# Fitting a nanobody to prephenate dehydratase

How can one binder suit a surface where nonpolar patches lie among charged side chains and exposed backbone? Covering the patches sheds water, but any polar group buried with them needs a new partner. This site on the prephenate dehydratase domain from Mycobacterium sp. poses that problem.

Target sequence: RIAYLGPQGTFTESALLQMISGAMVPGGDADDTAVTPVPTDSTPAGLEAVRSGAADYACVPIENSIEGSVLPTLDSLAVGAPLQIFAELTLAVSFSIVVRPDHDGDVGTVAAFPVAAAQVRRWLAEHLPAAQLVPAHSNAAAAADVAGGRADAGISTALAAERYGLRSLAAGVVDEPNARTRFVLVGR

Starting nanobody: QLQLVESGGGLVQAGGSLRLSCTASGRNYSMGWFRQGPGKEREFVALIISYDGSTYYADSVKGRFTISRDNAKNTLYLQMNSLKSEDTAVYYCAAGPFLAETVTDFTYWGKGTRVTVSS

In silico complex, binder last:
Amino acid sequence: RIAYLGPQGTFTESALLQMISGAMVPGGDADDTAVTPVPTDSTPAGLEAVRSGAADYACVPIENSIEGSVLPTLDSLAVGAPLQIFAELTLAVSFSIVVRPDHDGDVGTVAAFPVAAAQVRRWLAEHLPAAQLVPAHSNAAAAADVAGGRADAGISTALAAERYGLRSLAAGVVDEPNARTRFVLVGR
Amino acid sequence: QLQLVESGGGLVQAGGSLRLSCTASGRNYSMGWFRQGPGKEREFVALIISYDGSTYYADSVKGRFTISRDNAKNTLYLQMNSLKSEDTAVYYCAAGPFLAETVTDFTYWGKGTRVTVSS
């Protein structure tokens, strides 16, 4: 079992899926041929799940090129029982501007988690200056809002767009084109 | 452990103003205000981004509330003007990393300060 931060369709899940497909997860259990991703509510919760034995590993962000160290991860690693890093993977931070496949017109509303909206602020000002931002509870929820008709467009991930059957108006959108996040697989 | 301490809540008549403060005991984070009204889920109010100072507001508070930050004091403010009865809630200060993708990625939360708006 591998704990990861947030719901399905997030960058953290994307990092975990790439670690799995790249055979980066240590194969230790003779009886377990599949990795079971388990969403968690926070990085401390994911790391505590590893410490308590509720999960075998946790995939957590540790460093971002814009922010630097991911302090909740470092704080959580510094306290409690020692943990080890078994793998790392760096992802480019970029967003997809998604719409329903049959969307045929203007974009009046954009669903977004506010942090994501901040990361594509320049693109929105240039391409959708009149659109109204509608806060979403997560990057994945923004995609769900578009799929459910609650917004015309959304700022989300390529993974979430695929899961909800959405079309991208734009892919690879980020104000800082070199934005990167480093993720680590942590275990006992 | 980062601690967030809210203050400034209270009882105010509709149309009035309050200013909430949140003091952080730590580093520079992206910070925001959330609230939970009676019988409602916790909802986003306002956010200020650590690296460029940009601000975002829920539609229900745009034009009435202003978020600001004093980086030298590590203090976040929420100026609430033209208060309405529907603004009655416990207001929480929260801090989280730049890469937050969901509300629960905000790892650090205060205990809340109550705002009651009477008619």

All structures and outcomes here are computed predictions, with no binding measured. Numbering runs sequentially along each chain, not by an antibody scheme. Each round mutates the template, the best nanobody so far.

## The polar contacts and the proline patch

What does V103→M do, where the binder's backbone hydrogen-bonds to that of target H137? Predicted affinity holds level, and the template stays. Methionine keeps the bond, which probably depends little on the side chain.

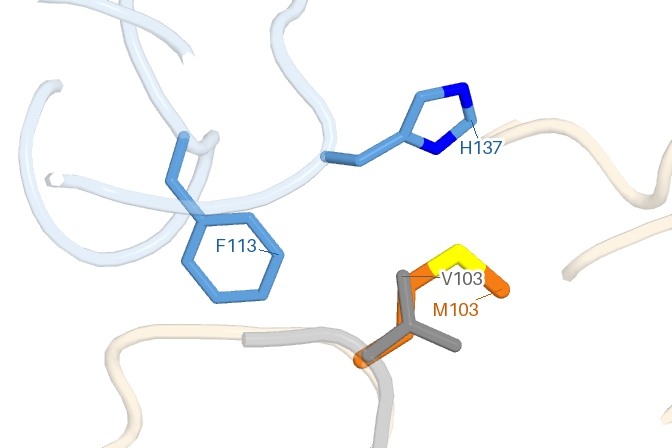
V103→M near target F113 and H137, with the old side chain gray, the new one orange and target residues blue. Dashes in these pictures mark polar contacts in a single prediction; a bond that most other predictions lack is treated as absent in the text.

Binder S54 rests against target R121, so what follows from S54→Q? The design ranks about the same and is set aside. Glutamine touches the same arginine, apparently gaining nothing from its length.

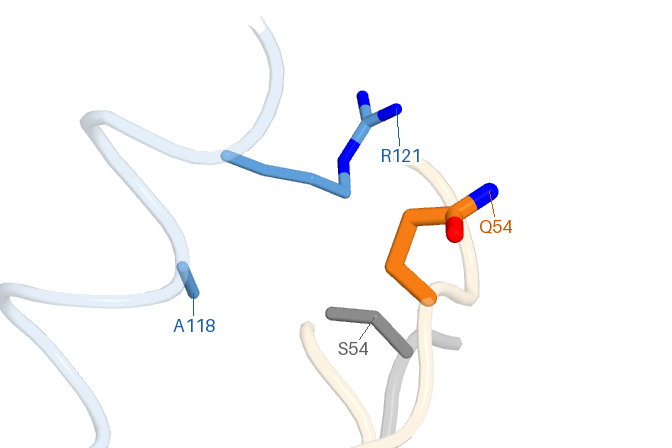
S54→Q beside target A118 and R121.

How does T102→N fare, given that threonine touches target S138 and hydrogen-bonds to the H137 backbone? Computed binding is steady, and threonine stays. Asparagine keeps only the S138 contact, suggesting that the bond is dispensable.

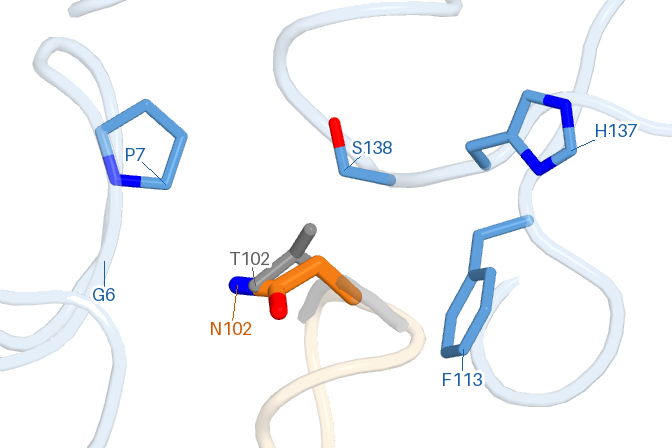
T102→N with target F113, H137 and S138.

Binder E101 lies against target T10, F11 and N139, hydrogen-bonding to the latter two. What does E101→D change? The ranking hardly moves, so glutamate remains. Aspartate preserves those bonds, and either acid seems to fit.

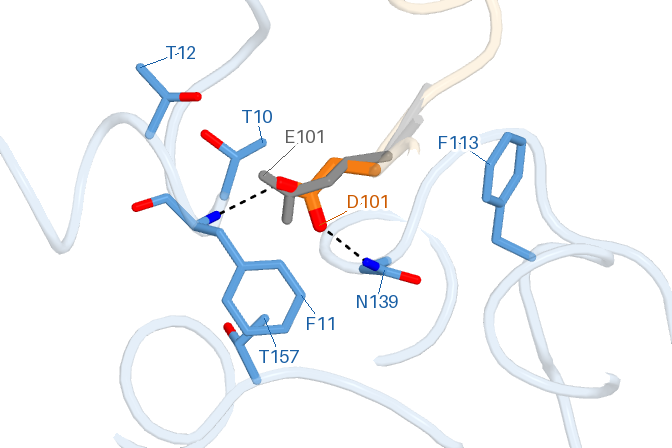
E101→D among target T10, F11, T12 and N139.

What happens with T107→V, where threonine touches target P44 and P72? Predicted affinity is much the same, and the mutation is dropped. Valine touches only P72, so swapping a hydroxyl for a methyl appears insufficient in itself.

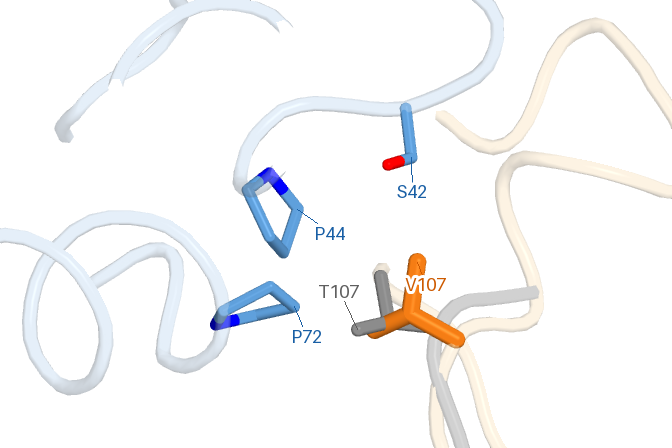
T107→V near target S42, P44 and P72.

Binder P97 also leans on target P72. What is the effect of P97→K? Computed binding goes down, and proline stays. The lysine cannot be placed reliably, so contacts offer no explanation, though losing proline's rigidity may unsettle the loop.

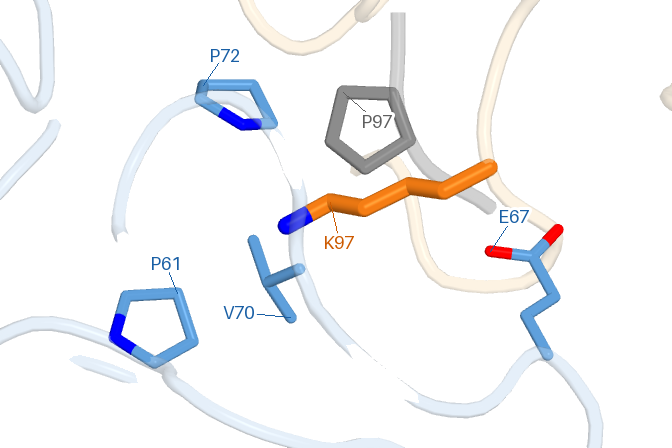
P97→K with target P61, E67, V70 and P72.

## Around target E67 and F11

What comes of F98→W, where phenylalanine contacts target I66, E67 and Q119 and makes a backbone hydrogen bond to E67? Predicted affinity rises slightly, and this becomes the template. Tryptophan keeps those contacts and adds target N64, V93 and A179, probably filling the space more completely.

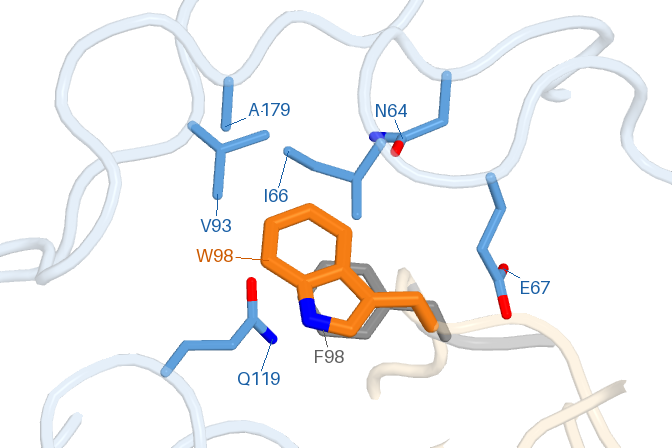
F98→W among target N64, I66, E67, V93, Q119 and A179.

Binder R27 touches target L71 and bonds to the E67 and S69 backbone, binder Y51 meets target I66, and binder V103 grazes target F113 and H137. How do R27→L, Y51→I and V103→I fare together? They rank about level and are not kept. L27 retains only the L71 contact, I51 brushes target Q119, and I103 sits much as valine does. The arginine's bonds seem expendable, although opposing effects could cancel.

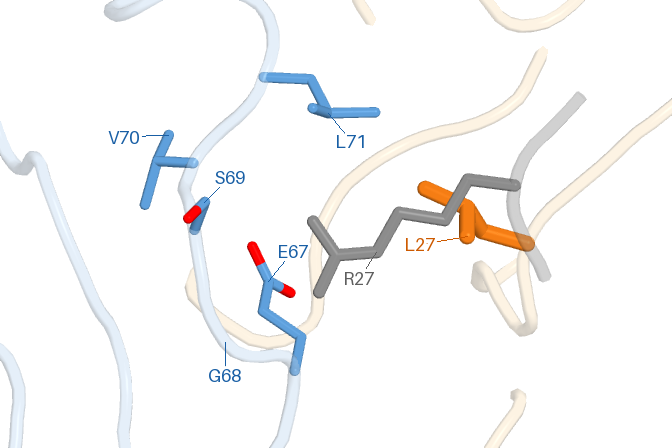
R27→L beside target E67, S69 and L71.

What about Y29→D, W98→Y and L99→Y? Binder Y29 contacts target E67, L71 and P72, W98 sits as described, and binder L99 meets target P61, N64 and T181. Computed binding shows no clear change, leaving the template in place. D29 has no lasting contact, Y98 hydrogen-bonds to target N64 but misses V93, and Y99 touches target P61, N64 and V70. Gains may offset losses.

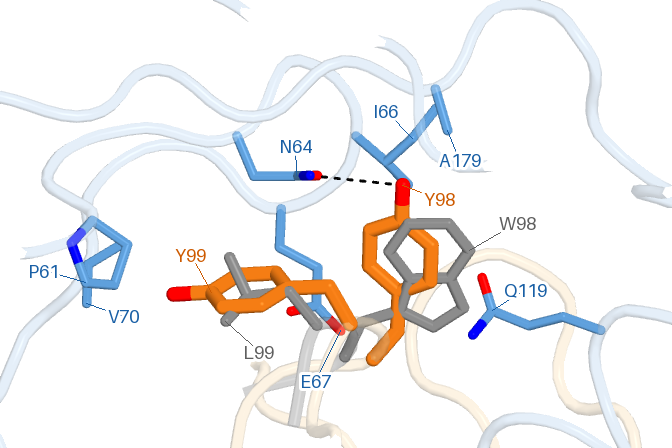
W98→Y and L99→Y near target P61, N64, E67 and Q119.

How does E101→Q play out at the glutamate held by target T10, F11 and N139? It is expected to reduce affinity and is discarded. Glutamine keeps the backbone bonds to F11 and N139 and adds a bond to target T12, but loses the other N139 bond and the T10 contact. Since aspartate is tolerated, charge probably matters: target F11 and T12 begin a helix, where backbone NH groups often welcome an anion.

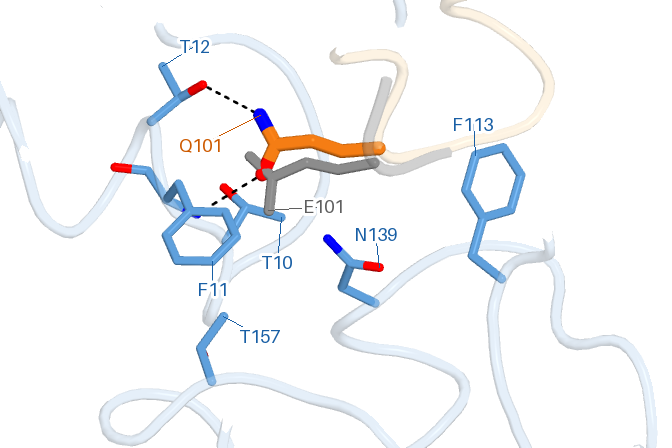
E101→Q among target T10, F11, T12 and N139.

## The helix at target A118 and its surroundings

Binder Y56 lies on target A117 and A118, so what does Y56→V bring? Predicted affinity rises sharply, giving a new template. Valine touches both alanines and target P114, while binder D52 loses its salt bridge to target R121. A compact side chain may sit more comfortably against this helix, but the modest contact changes do not explain so large an effect.

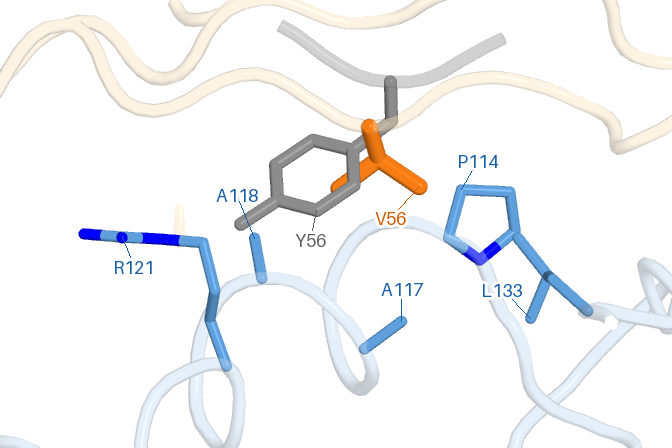
Y56→V against target P114, A117, A118 and R121.

Does S30→T matter, when serine has no consistent target partner? The ranking is essentially unchanged, as is the template. Threonine hydrogen-bonds to target E67, perhaps merely replacing bonds to water.

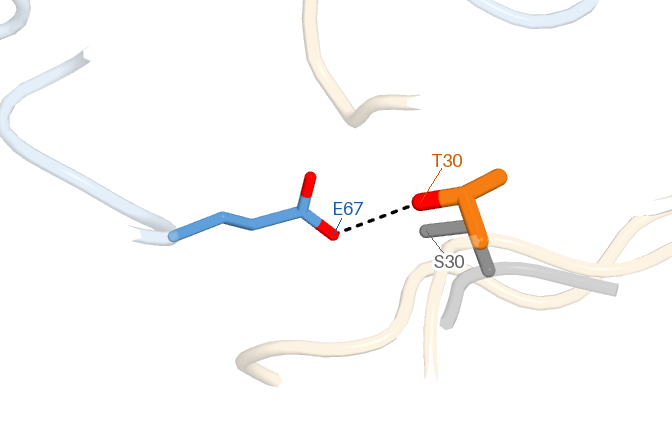
S30→T beside target E67.

What results from W98→R, L99→D and E101→D? Here W98 fills its site around target I66 and E67, L99 skims target N64 and T181, and E101 bonds to target F11, T12 and N139. The trio ranks slightly worse and is dropped. R98 forms a salt bridge with E67, D99 hydrogen-bonds to N64 and T181, and D101 keeps most of glutamate's bonds. The new polar contacts may not repay the loss of tryptophan's broad packing, though no single mutation can be blamed.

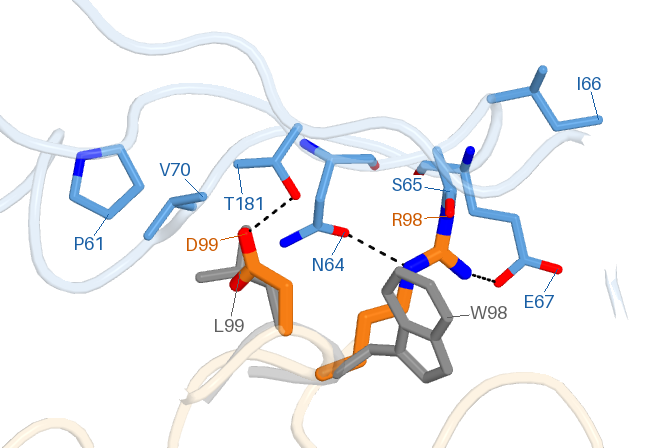
W98→R and L99→D with target N64, S65, E67 and T181.

Binder S30 still lacks a partner, I49 touches target A118, and T102 contacts target H137 and S138. What do S30→T, I49→L and T102→S do jointly? Computed binding goes up slightly, and all three enter the template. T30 grazes target E67 and V115, L49 stays on A118, and S102 keeps S138 but loses the H137 bond. These contacts leave the gain unexplained.

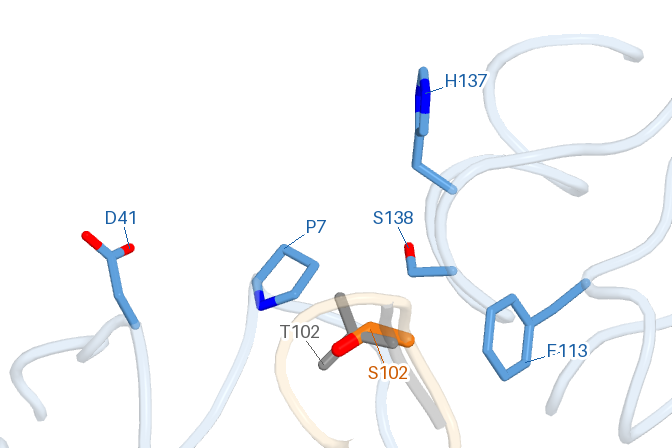
T102→S near target F113, H137 and S138.

## Target P72 and the helix at F11

With binder T107 now touching only target P72, what does T107→I do? It is expected to enhance affinity and is carried forward. Isoleucine spans target P44 and P72. Because valine made no difference on an earlier template, the likely benefit is nonpolar character combined with longer reach.

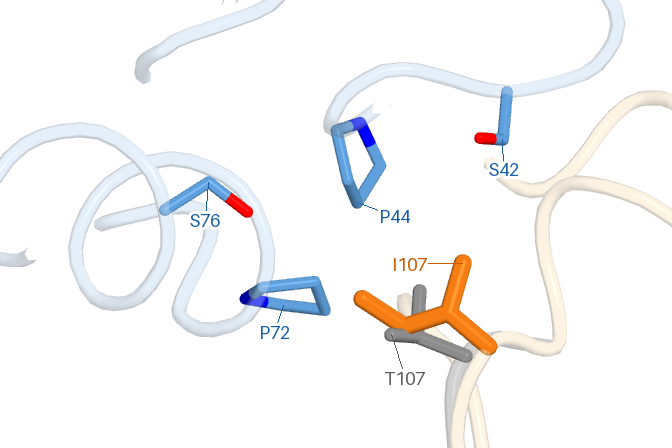
T107→I with target S42, P44, P72 and S76.

How does E101→D fare in this template, where glutamate bonds to target F11, T12 and N139? Predicted affinity stays level, and glutamate is retained. Aspartate still touches target T10 and F11 but bonds only to N139, suggesting that charge counts for more than the exact bonding pattern.

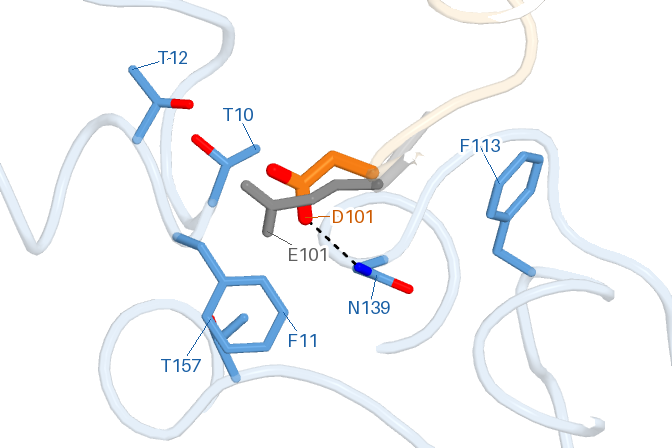
E101→D beside target T10, F11, T12 and N139.

## What the target wants

The best design carries S30→T, I49→L, Y56→V, F98→W, T102→S and T107→I. It ranks far better than the start, and its interface is predicted with moderate confidence.

Its sequence: QLQLVESGGGLVQAGGSLRLSCTASGRNYTMGWFRQGPGKEREFVALILSYDGSTVYADSVKGRFTISRDNAKNTLYLQMNSLKSEDTAVYYCAAGPWLAESVTDFIYWGKGTRVTVSS

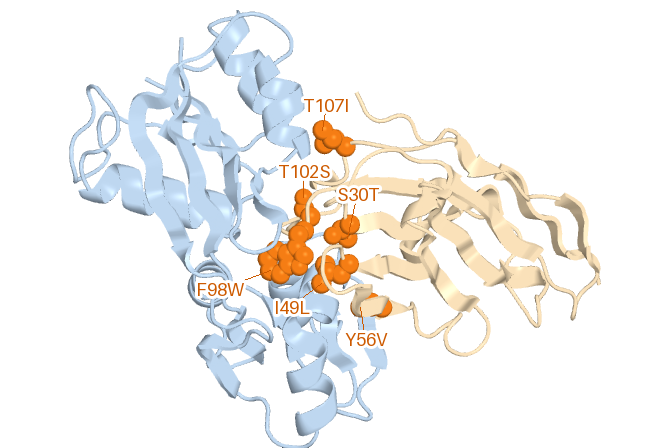
The whole complex, with the target pale blue, the binder pale orange and the mutated side chains as orange spheres.

The predictions favor nonpolar side chains sized to their sites. Compact valine at binder position 56, against target A117 and A118, brings the largest gain. Isoleucine at 107 suits target P44 and P72, and a large aromatic at 98 suits the space around target I66 and Q119. Position 101 favors an acid of either length beside target F11 and N139, while 54, 102 and 103 tolerate the substitutions tried.

The predictions argue against lysine in place of binder P97, a neutral amide at 101 and, more tentatively, charging 98 and 99 together. An extra hydrogen bond or salt bridge is not by itself a reason to expect tighter binding.